# Side-chain swaps in an antibody Fv against a HicB-like antitoxin domain

How do you grip a surface that mixes charge with stretches of nearly bare backbone? Our target, a bacterial protein containing a HicB-like antitoxin domain, poses that problem. Its helical face carries several glutamates and an arginine beside a glycine, while the neighbouring strands mix polar side chains with a valine. A binder has to cover this surface while compensating polar groups for the water they lose.

Here is the target: MQRRFKVILEKNDSNGYTVTVPALPGCVTQGKNKSEALERIREAIQGYLEALEIEGLPMPESDIDVAEVEVAYGV

And here is our starting antibody Fv: VH: QVQLVQSGAEVKKPGASVKVSCKASGYTFTYFDIHWVRQAPGQGLEWMGWIFTKSGSTNYAQKVQGRVTMTADTSTSTAYMDLRSLRSDDTAVYYCARFTSPFGLNVWGQGTTVTVSS VL: DIVMTQTPLSLSVTPGQPASISCKSSQSLVVSNGITLLYWYLQKPGQPPQLLIYEASNRASGVPDRFSGSGSGTDFTLKISRVEAEDVGIYYCMQTRNLTYTFGQGTKVEIK

Predicted complex (target, then binder):
Amino acid sequence: MQRRFKVILEKNDSNGYTVTVPALPGCVTQGKNKSEALERIREAIQGYLEALEIEGLPMPESDIDVAEVEVAYGV
Amino acid sequence: QVQLVQSGAEVKKPGASVKVSCKASGYTFTYFDIHWVRQAPGQGLEWMGWIFTKSGSTNYAQKVQGRVTMTADTSTSTAYMDLRSLRSDDTAVYYCARFTSPFGLNVWGQGTTVTVSS
Amino acid sequence: DIVMTQTPLSLSVTPGQPASISCKSSQSLVVSNGITLLYWYLQKPGQPPQLLIYEASNRASGVPDRFSGSGSGTDFTLKISRVEAEDVGIYYCMQTRNLTYTFGQGTKVEIK
């Protein structure tokens, strides 16, 4: 079964990236660059979901929405 | 049951190398990093690095960079740590541990004692 | 690397009395969604480390409720409300905020 999860990438103080998953509380990893960070969070999500399944715990509800809004700022 | 089982104790001379194994069972090996942590006698825990078991990519602590190689064999669900050019201050218990988000290093091997003496 | 500093390095506690261990990080351990990447471990004599607290304040499965973690940013505390004989060992904090993970020096807890 394929599921989509939105992720948040932020630079960390090691010049790498820390990645979190809003729909999966506490799911986090790091990578040396964006590509590695994204590859690693895919496996971390799978591990998170496997751990929930093994424990018989409820799966999180599906995704958050992300939107962009345009604002006027300054003169 | 989730577990990590490590290879037995080693006695080495300075300048030799040691390779410690860590066999995983009870879970999908490629979904989790394996970390290596060592502890010299009477000392605290020292993180050595991690291996991303899916791809084999690694990240090492500065203190061991250049002397350590971490590998993983996905066909046997086994991680390895190879430490070269051993010195007496490499005498320690070496642990493997699984990183599980959100829990951190929550599954540990039993430890492998490596003694480096002349 | 993020430096983790524990105080005290040793505690001698009368059974049934509280204990408190401090851990300070050289950088904030908070990520943008508010999660704090700080963990507490207990290493009992002759055993591997075991997880007590994850992400600053959450007790791991099977950990008694006399253990509690608190703090955010750079200052963290592990409290044991009533120390029991089975709590003897060395306590470590660990951070996972960056690519390299680091432990505190450890705090040895003994029974008086």

Nothing here has been tested at the bench, so every structure and every change in binding is a model's prediction. H: and L: mark the binder's heavy and light chains, and target residues have no prefix. Numbering runs sequentially along each chain rather than following an antibody scheme.

At the outset, the heavy chain lies mainly over the helical face, and the light chain over the strands and loops. Each mutant is made from, and compared with, the best design so far, which we call the template.

## L:L99I

We begin in CDR-L3, where L:L99 rests against S14, Q30, G31 and K32, and the swap is to isoleucine. Put simply, L:L99I is predicted to leave this binder sticking just as before, so the template stays.

Isoleucine keeps only the contact with Q30, and L:N33 comes away from T20. The lost packing apparently contributes little.

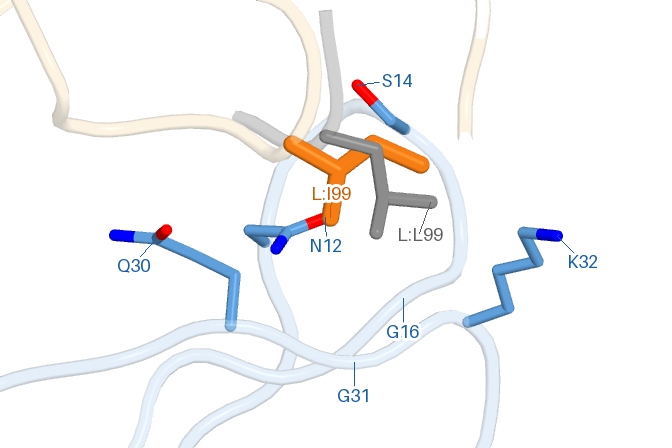
L:L99I, with the old side chain in gray, the new one in orange, and target residues including S14, Q30, G31 and K32 in blue. Throughout, dashed lines are the polar contacts of just the one model drawn; the text counts only contacts that most of the models share.

## H:T58D

In CDR-H2, H:T58 hydrogen-bonds to K32 through its own backbone. This mutant puts an aspartate there. After H:T58D, the binder is expected to bind as before, and we keep threonine.

The backbone bond survives, and aspartate adds a salt bridge to K32. Elsewhere, L:N33 gains a hydrogen bond to T20, while H:S101 loses its bond to the G26 backbone. An exposed salt bridge often barely repays the cost of displacing water, which may be the case here.

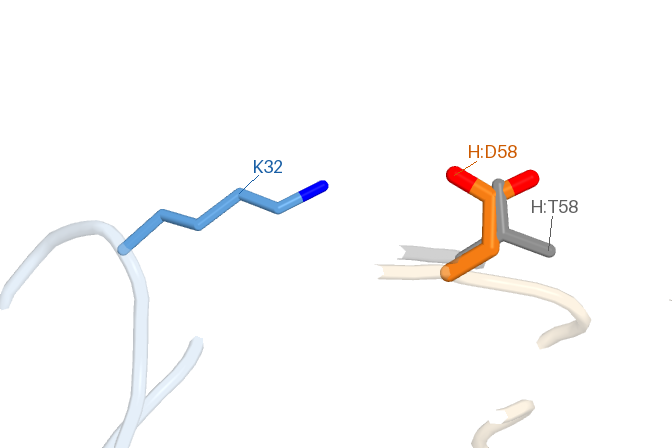
H:T58D beside target K32.

## H:T58Q

Now the same threonine, with its backbone bond to K32, becomes glutamine. Within the binder, the H:T58Q change does not alter predicted affinity, and the template stands.

Glutamine preserves that bond, while H:S101 again lets go of the G26 backbone. Since threonine, aspartate and glutamine fare alike, this position probably works through its main chain.

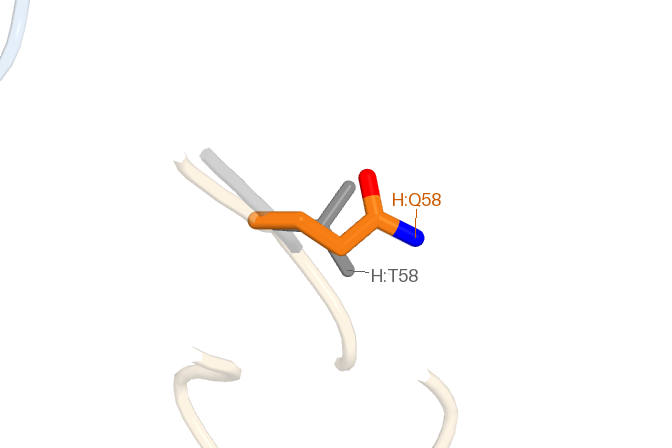
A close view of H:T58Q.

## L:S32H

Over in CDR-L1, L:S32 hydrogen-bonds to E10 through its backbone and its hydroxyl. Here it becomes histidine. The L:S32H mutant is modelled to bind about as strongly as the template, so serine stays.

Histidine retains the backbone bond, gives up the side-chain bond and leans on I8. Meanwhile, L:Y101 settles against Q30 and L:N33 leaves T20. These gains and losses may roughly cancel.

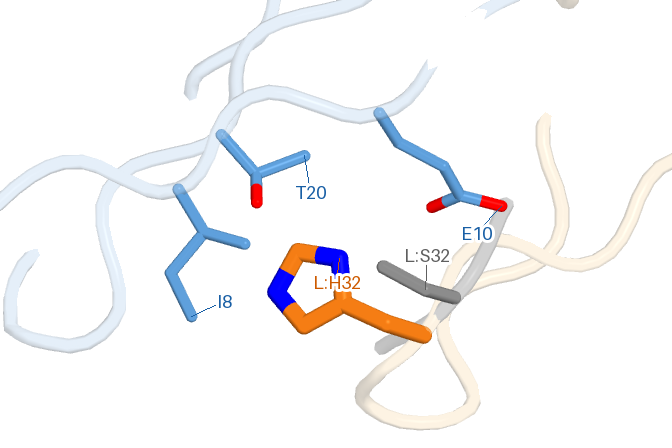
L:S32H with target I8, E10 and T20.

## H:T28Y

H:T28, in CDR-H1, holds the helical glutamate E50 with backbone and side-chain hydrogen bonds. What happens with tyrosine? In terms of predicted binding, H:T28Y makes the binder inferior to the template, and we set it aside.

The ring lies against E50, but the hydrogen bonds are gone, and H:Y31 loses its contact with E50 too. Tyrosine has a hydroxyl, but presumably carries it too far from the backbone to do threonine's job.

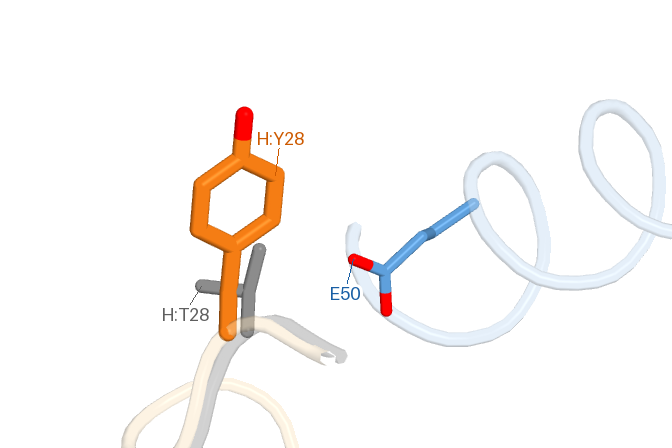
H:T28Y next to target E50.

## H:F32Y

In the same loop, H:F32 lies over G47, and the swap to tyrosine adds just a hydroxyl. Put simply, H:F32Y is predicted to make this binder stick more tightly. This mutant becomes the template.

The ring still covers G47, and the residue now hydrogen-bonds to the G47 backbone and to E50. Glycine leaves the helix backbone accessible, so the likely benefit is that tyrosine satisfies polar groups there without sacrificing packing.

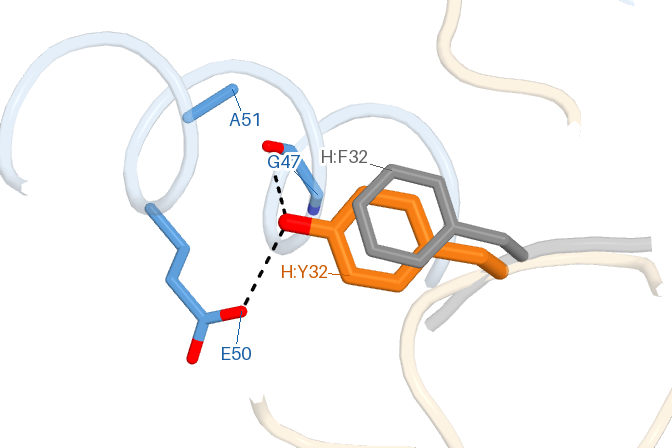
H:F32Y with target G47, E50 and A51.

## L:N98G

Back in CDR-L3, L:N98 only grazes S14 and Q30. Glycine removes its side chain altogether. After L:N98G, the binder is expected to hold on as before, and the swap is not carried forward.

Only a faint contact with Q30 remains. The asparagine seems to have had little to lose.

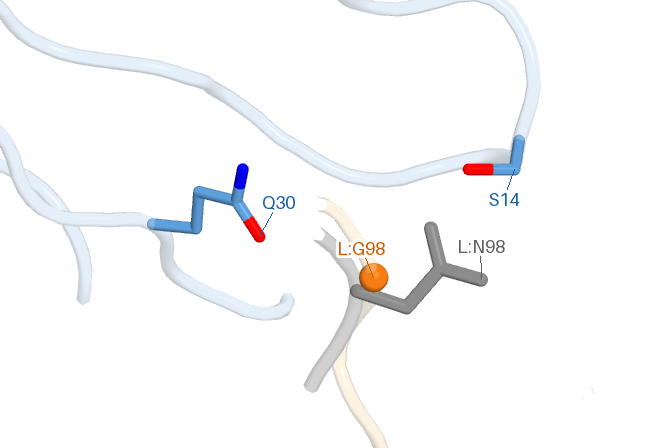
L:N98G near target S14 and Q30.

## H:Y31F

H:Y31 spreads across Q46, G47 and E50 on the helix, and phenylalanine takes away its hydroxyl. The H:Y31F change leaves the binder's computed affinity about where it was, so tyrosine remains.

Phenylalanine covers the same residues. In this template, at least, the ring appears to do the work.

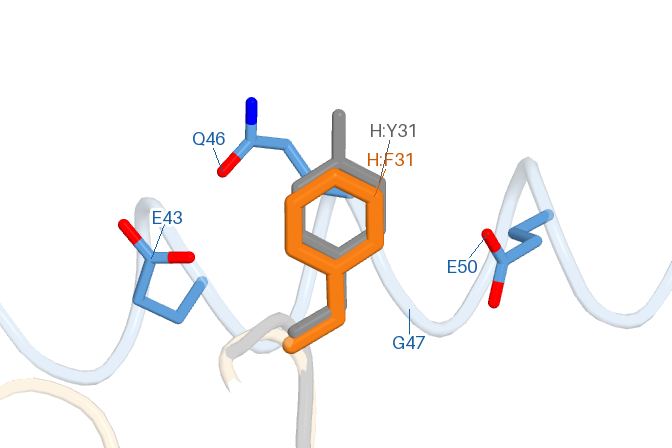
H:Y31F with target E43, Q46, G47 and E50.

## L:I35Y

In the current template, L:I35 of CDR-L1 sits against G26 and V28. It becomes the larger tyrosine. The L:I35Y mutant is predicted to bind as strongly as the template, which we retain.

Tyrosine stays on G26 and exchanges V28 for P25. That looks like trading one small nonpolar contact for another of similar worth.

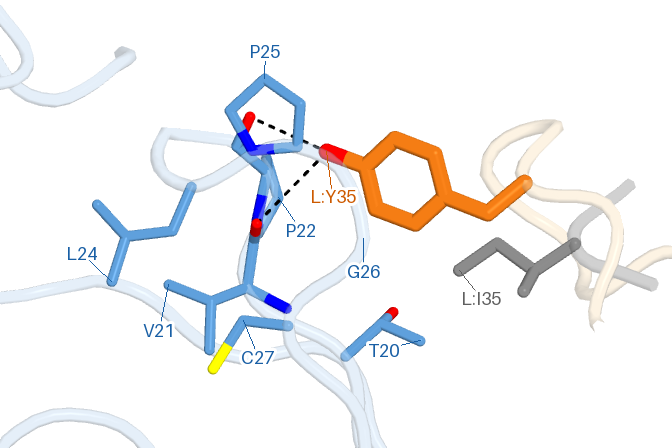
L:I35Y among target residues including T20, P25, G26 and C27.

## L:L99T

We return to L:L99, now resting on Q30 and K32, and swap in the smaller, more polar threonine. For modelled binding, L:L99T puts the binder on par with the template, and leucine stays.

Threonine merely brushes Q30. Together with the isoleucine mutant, this suggests that leucine's packing is dispensable, however convincing it looks in a structure.

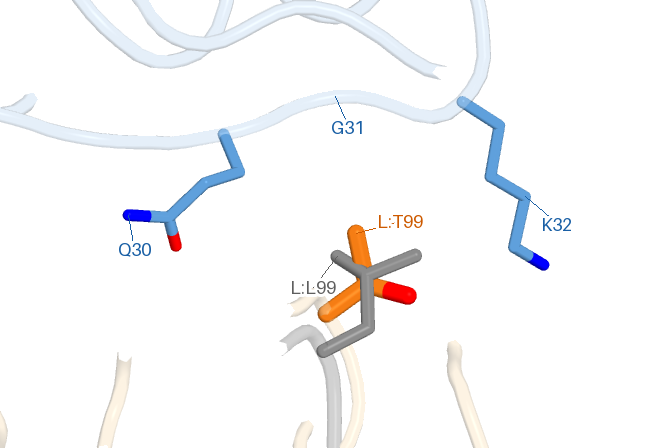
L:L99T beside target Q30, G31 and K32.

## H:G26E

At the start of CDR-H1, H:G26 makes only glancing contact with I54. This mutant gives it a glutamate side chain. In short, H:G26E is predicted to leave the binder sticking just as before, so we keep glycine.

Glutamate hardly reaches I54 either and finds no new partner. It probably faces the solvent.

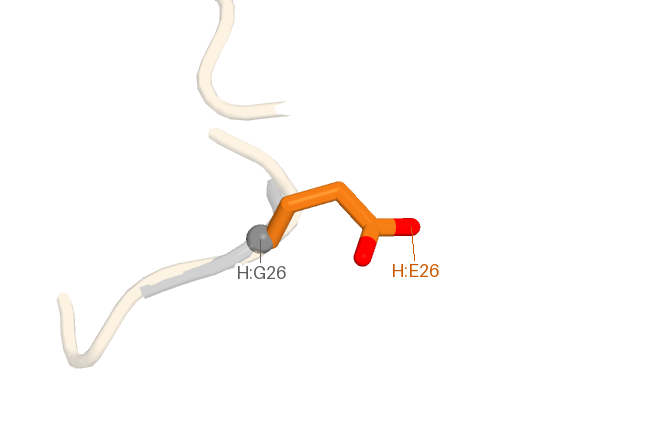
A close view of H:G26E.

## L:V31I

L:V31, in CDR-L1, touches the strand residue T18. Isoleucine extends it by one carbon. After L:V31I, the binder is expected to bind tighter, and this swap joins H:F32Y in the template.

Isoleucine now packs against V28. Across the interface, H:Y31 gains a hydrogen bond to Q46 and H:F103 meets Y48. A better hydrophobic fit against the target's valine is a plausible reason, although those heavy-chain contacts may contribute.

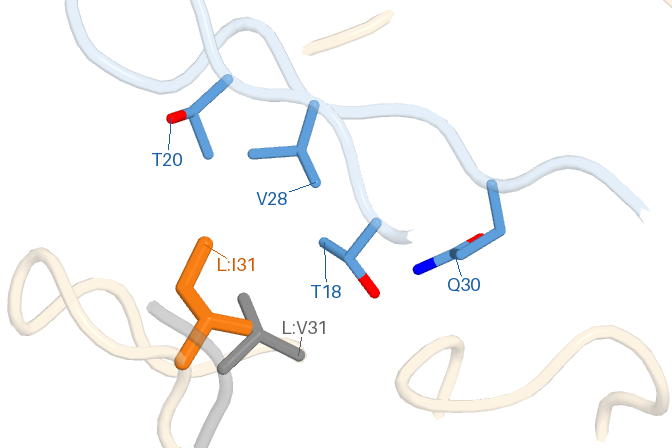
L:V31I with target T18, T20, V28 and Q30.

## H:T53P

H:T53, in CDR-H2, has no lasting contact with the target. It becomes proline. Within the binder, the H:T53P change increases predicted affinity, and we carry it into the template.

Proline makes no stable contact either, so contacts do not explain the gain. One possibility is that its ring restricts the loop, steadying H:F52 and H:K54, its neighbours that do touch the helix.

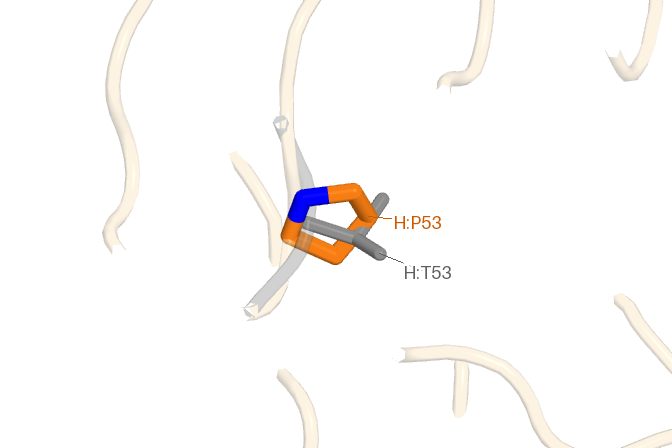
A close view of H:T53P.

## H:T28I

H:T28 still holds E50 through backbone and hydroxyl. Isoleucine keeps threonine's branched shape but is nonpolar. The H:T28I mutant is modelled to bind less strongly, so threonine stays.

The backbone bond survives and isoleucine rests against E50, but the side-chain bond disappears, as does the contact between H:F103 and Y48. Both replacements tried here lose the side-chain bond to E50, which points to threonine's hydroxyl as the valuable feature.

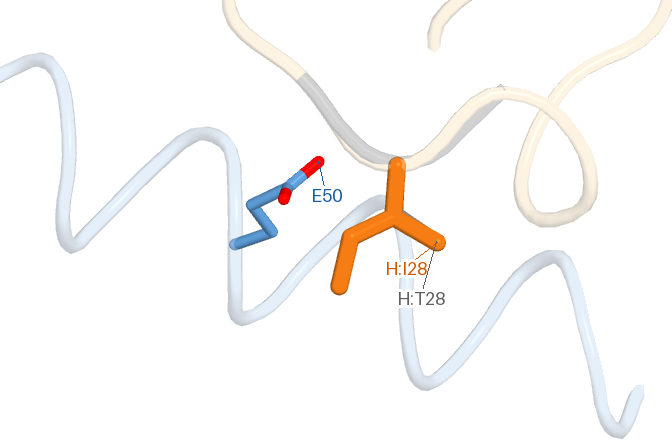
H:T28I next to target E50.

## H:Y32L

H:Y32 covers G47 and hydrogen-bonds to its backbone and to E50. Here it becomes leucine. In terms of predicted binding, H:Y32L makes the binder far inferior to the template, and we keep tyrosine.

Leucine scarcely reaches G47, and the hydrogen bonds vanish. H:V2 also leaves I54, and H:F103 leaves Y48. A salt bridge from H:K54 to E43 and packing of L:I35 against V28 appear but do not compensate. With tyrosine ahead of phenylalanine and far ahead of leucine, the ring and the hydroxyl both seem to matter.

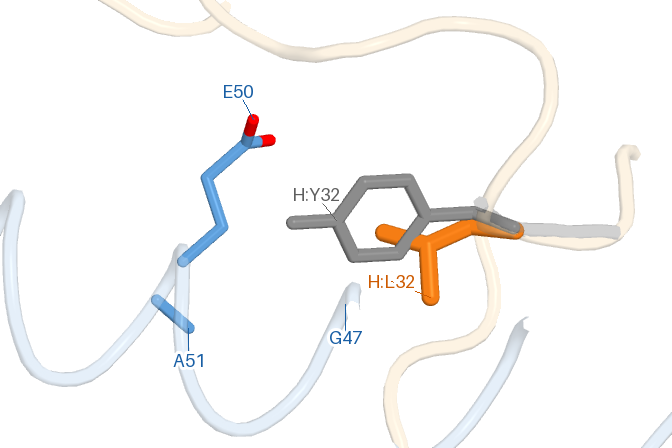
H:Y32L with target G47, E50 and A51.

## H:F32Y, L:V31I and H:T53P together

The best design in the series carries these three swaps. It is predicted to bind far better than the start, and its interface is modelled with confidence.

Here is its sequence: VH: QVQLVQSGAEVKKPGASVKVSCKASGYTFTYYDIHWVRQAPGQGLEWMGWIFPKSGSTNYAQKVQGRVTMTADTSTSTAYMDLRSLRSDDTAVYYCARFTSPFGLNVWGQGTTVTVSS VL: DIVMTQTPLSLSVTPGQPASISCKSSQSLVISNGITLLYWYLQKPGQPPQLLIYEASNRASGVPDRFSGSGSGTDFTLKISRVEAEDVGIYYCMQTRNLTYTFGQGTKVEIK

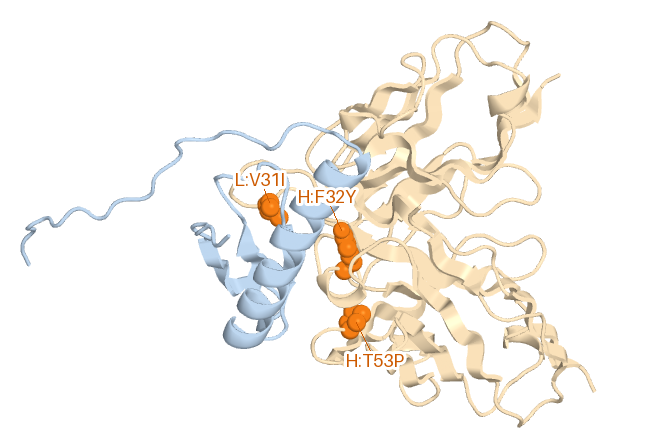
The whole final complex, with the target in pale blue, the binder in pale orange, and the side chains of H:Y32, L:I31 and H:P53 as orange spheres.

So what does this target want? On the helix around G47 and E50, the predictions favor aromatic cover with well-placed hydroxyls: tyrosine at H:32, the short threonine at H:28, and a ring at H:31, where phenylalanine also serves when tried. On the strands, they favor isoleucine at L:31, which touches both T18 and V28 in the final design. Behind the contact surface, they favor proline at H:53.

The modelled interface also surrounds R40 with the carboxylate of H:D33 and the rings of H:W50 and H:F52, while CDR-H3 covers G26 to V28 and Y48. No mutant tests those binder positions, so their importance rests on structure alone.

The predictions are indifferent to the swaps tried at H:26, H:58, L:32, L:35, L:98 and L:99, even one that adds a salt bridge. What they advise against is trading hydrogen bonds to E50 for bulk at H:28 and, above all, replacing the tyrosine over G47 with an aliphatic side chain such as leucine.